# Substitutions in a minibinder against the repressor Rex

Our target was the redox-sensing transcriptional repressor Rex: MGVQNKVSLPVIKRLPKYYRYLTNLSADGKEKISSSELAHMMGTTASQVRQDFNCFGGFGQQGIGYKVDVLRAEIGKLLFGDGERLPTILIGAGHLGSAVSSFISRDTNGYRLIGVFDINPDLFGKEMSGVPILPLHTLSDFCAQHHPEVAVLCVPRQSAIDLAGDLVSYGIHGVWNFSHYDLSVEYPELTVENVHLGDSLMSLGYRLRNKE

We started from this 69-residue minibinder: GIEEDAAELKRIFSKYDNLEDATKEDRRRVLRIFARSGATNLMDYAESQGDDALLMSLKAFIVILEQNQ

The two are predicted to dock like this:
Amino acid sequence: MGVQNKVSLPVIKRLPKYYRYLTNLSADGKEKISSSELAHMMGTTASQVRQDFNCFGGFGQQGIGYKVDVLRAEIGKLLFGDGERLPTILIGAGHLGSAVSSFISRDTNGYRLIGVFDINPDLFGKEMSGVPILPLHTLSDFCAQHHPEVAVLCVPRQSAIDLAGDLVSYGIHGVWNFSHYDLSVEYPELTVENVHLGDSLMSLGYRLRNKE
Amino acid sequence: GIEEDAAELKRIFSKYDNLEDATKEDRRRVLRIFARSGATNLMDYAESQGDDALLMSLKAFIVILEQNQ
Repeated sequence: MGVQNKVSLPVIKRLPKYYRYLTNLSADGKEKISSSELAHMMGTTASQVRQDFNCFGGFGQQGIGYKVDVLRAEIGKLLFGDGERLPTILIGAGHLGSAVSSFISRDTNGYRLIGVFDINPDLFGKEMSGVPILPLHTLSDFCAQHHPEVAVLCVPRQSAIDLAGDLVSYGIHGVWNFSHYDLSVEYPELTVENVHLGDSLMSLGYRLRNKE
Repeated sequence: GIEEDAAELKRIFSKYDNLEDATKEDRRRVLRIFARSGATNLMDYAESQGDDALLMSLKAFIVILEQNQ
């Protein structure tokens, strides 16, 4: 078991970025890469790269560099598991839900969409990414029957507040949260990924206004 | 200003059940509004007005942009 249960969130959040760079390098035919080279590409330090990788057992290289395809595969196992997709429901079937459901249905995301829920009766009977849109009031029975692990919240803040306790009681363990209500504060037993769209644009703006 | 831009976005977004179906013309119009008013400013405005529908549609459009690289 190469993953420690106390790995900090910033380290974990860097894993997708490592994976993307390694995917591009593999597609370009790069066979090996040093921590220095990878750090340069990521805009960080070689020591940060090595420190991150040590949190997961160092990935088997001893300072001479990493095989790109091997490193990519190892990080992929951390991100996606053994290929088994997590049963996932999506709540909020409007414009945001439709966009997010398309993203979820890709095999590389490690999730399997099994249910979509909304309160708007105009949506009932329509499909979203191959899954029928069901009335929200049926959610309890659905969870009891199908045991989803993950809920994706594509609802306004107040709706997320109203739903959070129910999700815990229904056996939901993970939440991918677009609502700007941080469920993890009130429900620390949930694993929550809060999505803040536009963060890269805000970072760019700060950097441009504060040029050195 | 931003009030007028928000109103135009609401008009455009209301045409579609799924924003992925938006025409090239409508996508370009939304992008021009984003460039003019700022996507973050539009989301802050929608939130300040309690306009949940506009906020959710803005988020959806950004997701679509990120999917298309």

Let us look at the site. Rex offered a largely hydrophobic surface, including L96, A99, V100, F103, W176, F178 and L197, along with polar H95, S102 and R106 and a loop carrying V155 and P156. The binder met it mainly through helix 4. Throughout, residues numbered above 69 belong to Rex, and the others to the binder. All structures and binding outcomes here were computed, and none was measured.

## 1. F13→L and I64→V

This variant was predicted to engage Rex less strongly than the start, our first working design. Position 13 only grazed Rex H95 with either side chain. I64 had rested against Rex A99, which the shorter valine hardly reached. That may explain the loss, although the two substitutions were not separated.

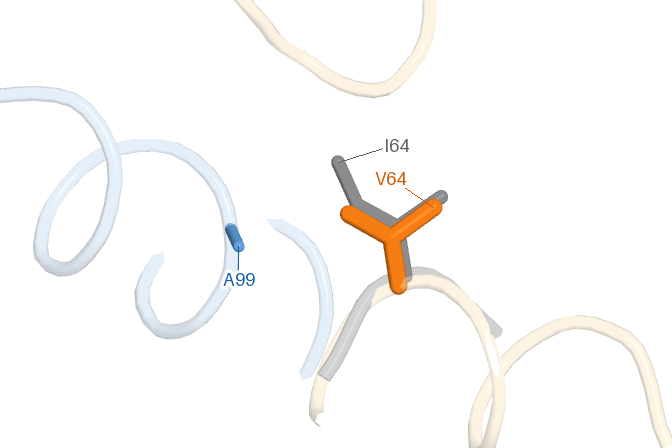
I64→V beside Rex A99, with the old side chain gray, the new one orange and target residues blue. Here and below, any dashes link polar atoms that lie close in one sampled model; a bond that most other predictions lack is treated as absent in the text.

## 2. E20→P and D52→T

For this pair, modelled binding was far weaker than the working design's. E20 had hydrogen-bonded to Rex S102, and D52 had leaned on P156. Proline cannot make that side-chain bond and restricts a loop's shape, but with no reliable structure for the variant, we could not assign blame.

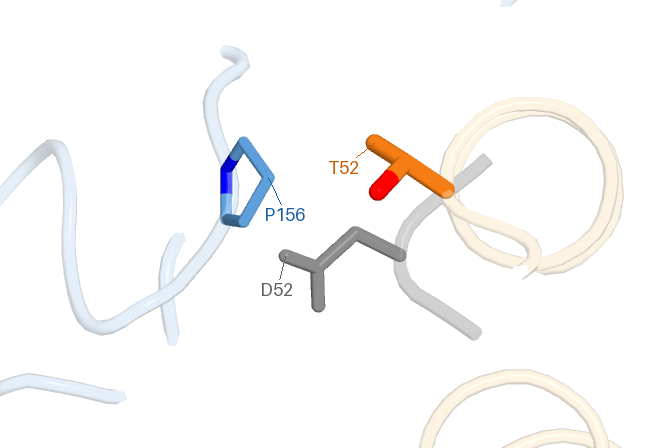
D52→T beside Rex P156.

## 3. F13→L and K59→H

With these substitutions, the binder was expected to bind far worse, and it could not be placed with confidence. While F13 had been marginal, K59 had lain against Rex L96, H180 and L197, hydrogen-bonding to H180 and the F178 backbone. Histidine plausibly lacked the reach to do the same.

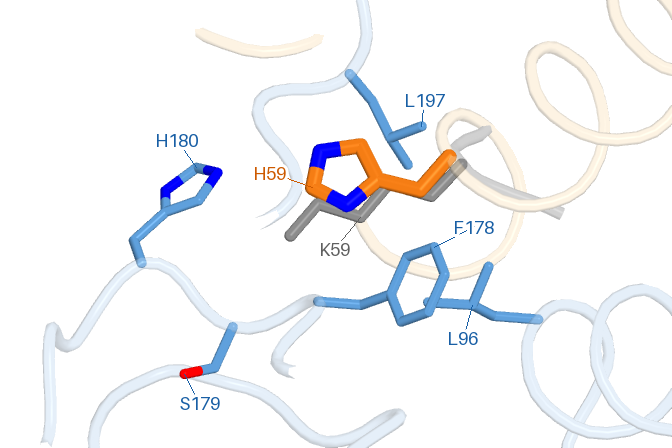
K59→H among Rex L96, F178, H180 and L197.

## 4. F13→N, N18→D and Q67→E

Carrying these three, the binder formed a far weaker predicted interaction than the working design. F13 and N18 had only brushed Rex, whereas Q67 had touched F103 and hydrogen-bonded to the A99 backbone. Glutamate cannot donate such a bond and brings charge to a greasy patch. That was only a possible cause, since the new arrangement was uncertain.

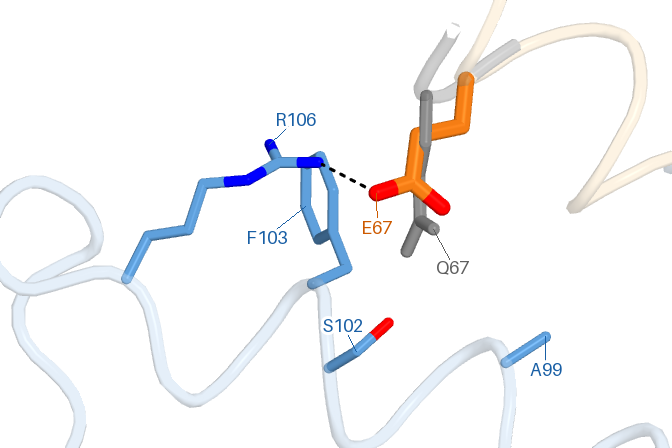
Q67→E near Rex A99, S102, F103 and R106.

## 5. L19→F

The L19→F variant engaged Rex far less strongly in the prediction. Both side chains lay against Rex H95, but binder E20 lost its hydrogen bond to S102. New packing, of binder F34 on Rex L201 and M56 on L96 and C154, did not compensate. Perhaps the larger ring displaced the binder's loop.

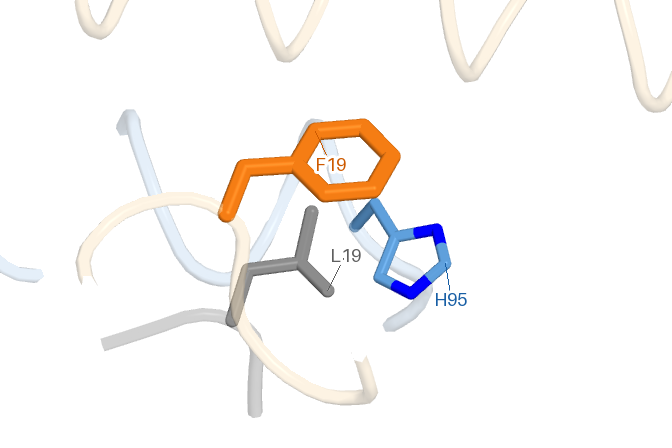
L19→F beside Rex H95.

## 6. A60→G

Here, computed binding was stronger than the working design's. Alanine had pressed on Rex H95 and L96, while glycine only skimmed them and A99. Binder S57 now packed against H95, and K59 let go of H180. Removing a methyl group may have let helix 4 settle more comfortably, even though glycine usually destabilizes helices. We carried A60→G forward.

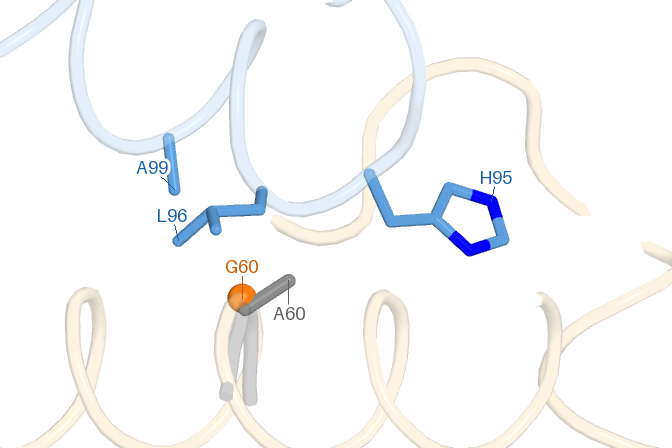
A60→G facing Rex H95, L96 and A99.

## 7. D52→S, M56→E and K59→E

Once these were made, the binder was predicted to bind far worse than the new working design. Position 52 lost Rex P156. Position 56 left V155 and P156 for G94, H95 and L96, hydrogen-bonding to the backbone of the last two. E59 still touched L96 and L197, but traded the F178 backbone bond for one to H180. The new bonds apparently could not offset lost packing and two carboxylates near hydrophobic residues.

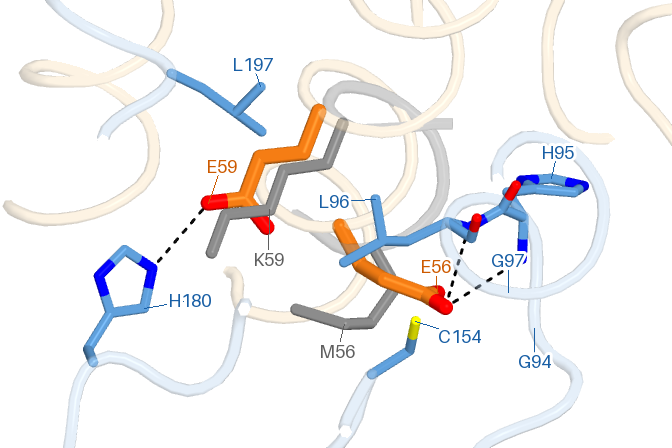
M56→E and K59→E among Rex G94, H95, L96, H180 and L197.

## 8. F13→Q and M56→Y

With this pair, the modelled interaction was far weaker, and no trustworthy binding geometry emerged. Flexible M56 had fitted against Rex V155 and P156, where a rigid tyrosine might not fit. F13 had scarcely met Rex, although replacing it could have disturbed the binder's own fold.

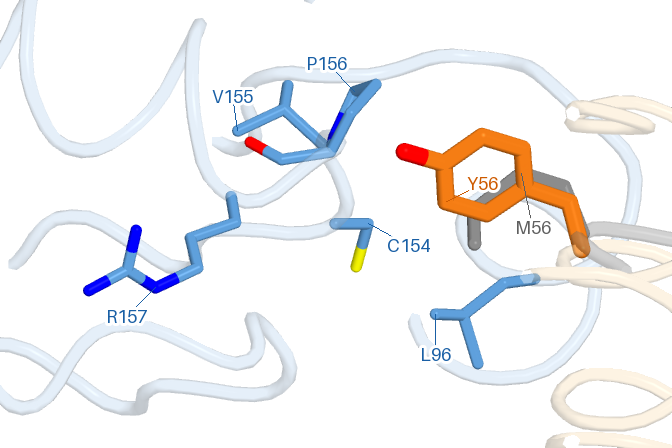
M56→Y near Rex L96, C154, V155 and P156.

## 9. E20→D, K24→P and T40→E

This variant was predicted to engage Rex about as strongly as the working design, which we kept. The shorter D20 retained the hydrogen bond to Rex S102 but lost a salt bridge that E20 had made with R106. Position 24 stayed off the interface, position 40 stayed on M202, and binder E47 gained a hydrogen bond to H180. Gain and loss may have cancelled.

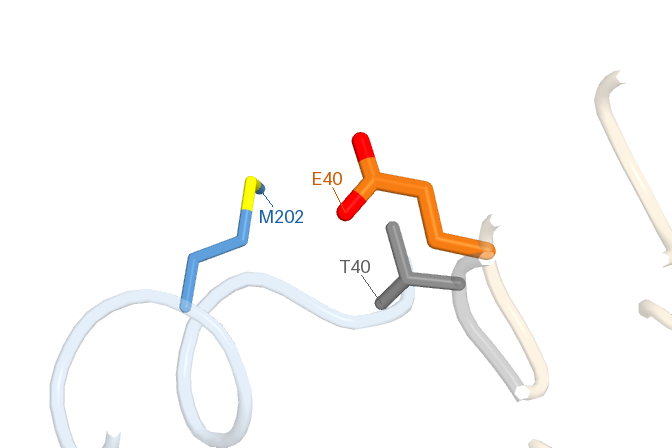
T40→E beside Rex M202.

## 10. L19→K and E66→W

For these two, computed binding was far weaker than the working design's. L19 had covered Rex H95, and E66 had just reached L197. Charge at the first position or bulk at the second could have been responsible, but the complex was too uncertain to tell.

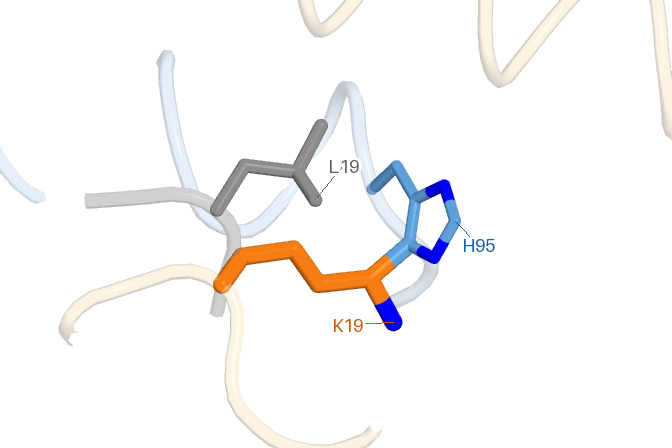
L19→K beside Rex H95.

## 11. K59→L

With K59→L alone, the binder was expected to bind worse. Notice that leucine preserved the packing against Rex L96 and L197 but lost the hydrogen bond to the F178 backbone. This suggested that lysine did two jobs, packing with its hydrocarbon stem and bonding with its amino tip.

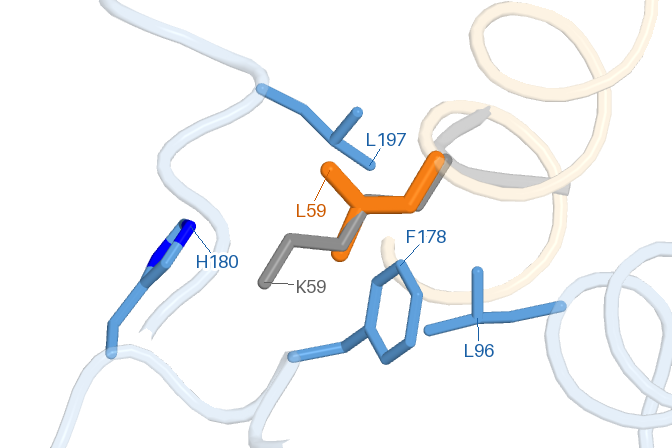
K59→L among Rex L96, F178, H180 and L197.

## 12. N18→S and Q67→F

Carrying both, the binder formed a stronger predicted interaction than the working design. S18 hydrogen-bonded to Rex S98, where asparagine had simply packed. F67 extended glutamine's contact with F103 to W176 and F178, bringing a ring into an aromatic cluster. Either could have helped, and both joined A60→G in the working design.

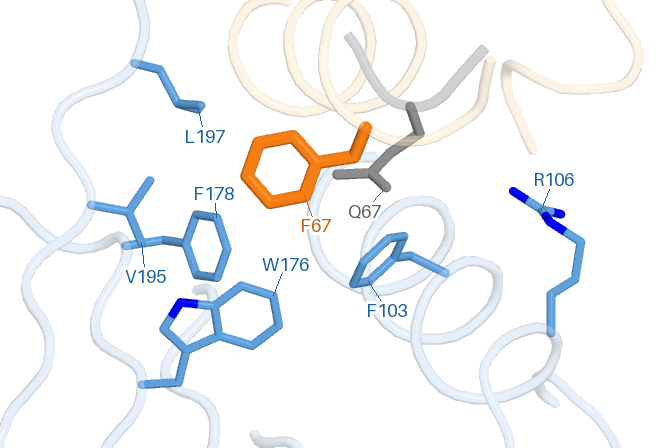
Q67→F near Rex F103, W176 and F178.

## 13. D17→S, M43→D and I64→V

This variant engaged Rex less strongly in the model than the updated working design. Positions 17 and 43 were peripheral before and after. As in trial 1, valine withdrew from Rex A99, and this time binder K59 also lost its bond to the F178 backbone. The repeat pointed toward isoleucine at 64 without isolating it.

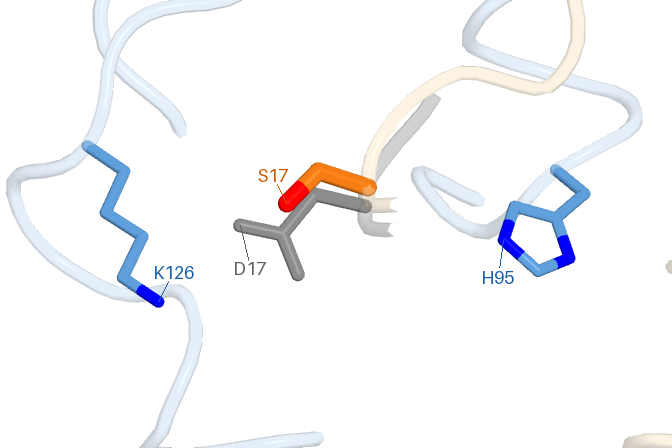
D17→S near Rex H95 and K126.

## 14. L58→I, V63→F and F67→Q

For this combination, predicted binding was stronger than the working design's. V63 had touched Rex A99, V100, F178 and L197, and phenylalanine added L96, F103 and W176. The restored Q67 kept only F103, while position 58 made no lasting contact either way. A ring probably filled the hydrophobic patch better from 63 than from 67, though it was not tested alone. All three went forward.

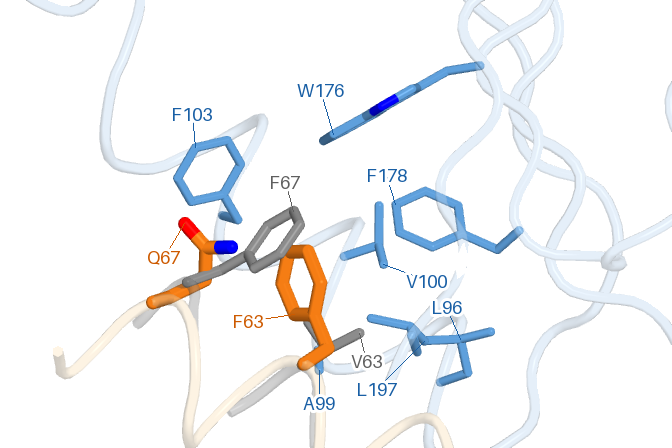
V63→F and F67→Q among Rex L96, F103, W176, F178 and L197.

## 15. K59→Q, F63→I and E66→L

With these made, the binder was expected to bind far worse than that new working design. Q59 lost Rex H180 and the F178 backbone bond, I63 lost L96, F103 and W176, and L66 gave up a hydrogen bond to the G198 backbone. A backbone bond between binder M56 and Rex L96 also disappeared, while Q67 gained a bond to the A99 backbone. Several losses probably added up.

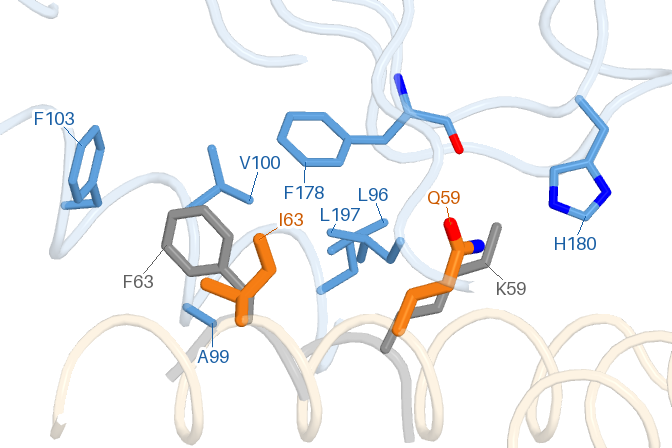
F63→I and K59→Q among Rex L96, F103, F178, H180 and L197.

## 16. L19→F, K59→Q and Q67→R

Bearing these three, the binder formed a weaker modelled interaction than the working design. F19 stayed on Rex H95, and Q59 again lost H180 and the F178 bond. R67 kept F103 but sat near R106, where like charges may have repelled. The contacts did not explain why the drop was milder than for L19→F alone in the starting design.

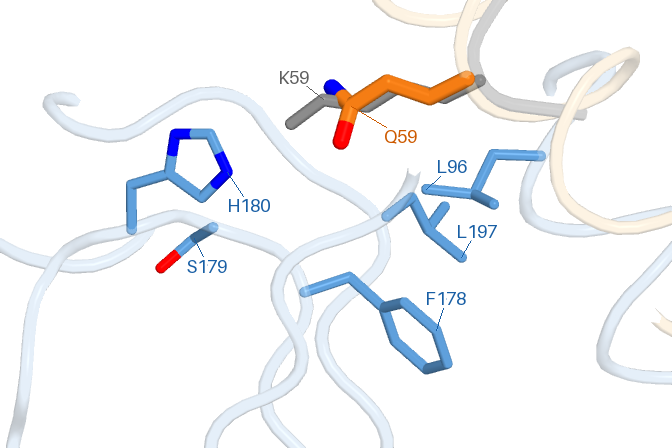
K59→Q among Rex L96, F178, H180 and L197.

## 17. D17→E, E47→T and F63→L

This variant was predicted to engage Rex less strongly than the working design. Positions 17 and 47 made glancing contacts at most. Leucine at 63 held Rex A99, V100 and L197 but lost L96, F103, W176 and F178, suggesting that hydrophobicity without the ring's size and shape was not enough.

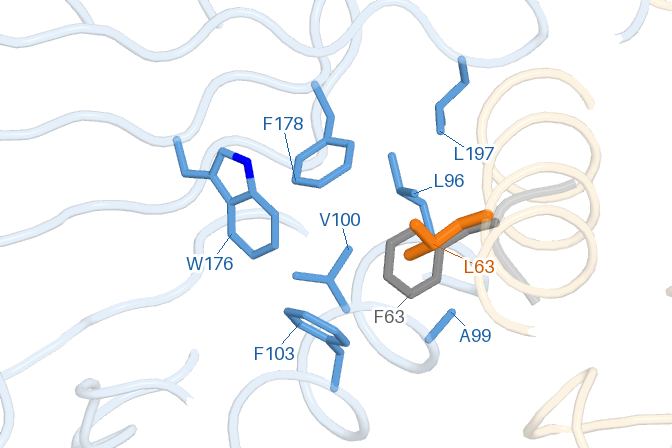
F63→L among Rex A99, V100, F103, W176, F178 and L197.

## What Rex wants from a binder

The best design came from trial 14: GIEEDAAELKRIFSKYDSLEDATKEDRRRVLRIFARSGATNLMDYAESQGDDALLMSIKGFIFILEQNQ

It carried N18→S, L58→I, A60→G and V63→F, and its predicted binding was far better than the start's, with a confidently modelled interface.

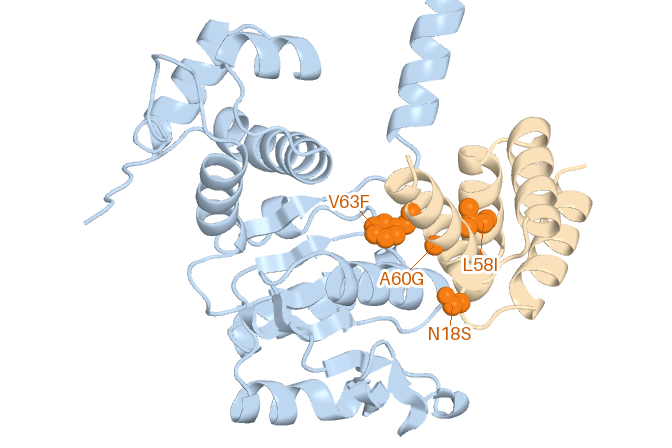
The whole final complex, with Rex pale blue, the binder pale orange and side chains that differ from the start as orange spheres.

So what should we take away? On binder helix 4, the predictions favored phenylalanine at 63 to fill Rex's aromatic patch, glycine at 60 opposite H95 and L96, and lysine at 59 to pack while bonding to the F178 backbone. With less direct evidence, they favored M56 and D52 against the P156 loop, I64 on A99, E66 at the G198 backbone and an uncharged residue at 67. In the binder's loop, they favored leucine at 19 on Rex H95, and side chains at 18 and 20 able to hydrogen-bond to S98 and S102.

The predictions argued against replacing K59 or putting a ring at 19. From combined substitutions, they also cautioned against smaller side chains at 63 or 64, and against charge at 19, 56 or 67.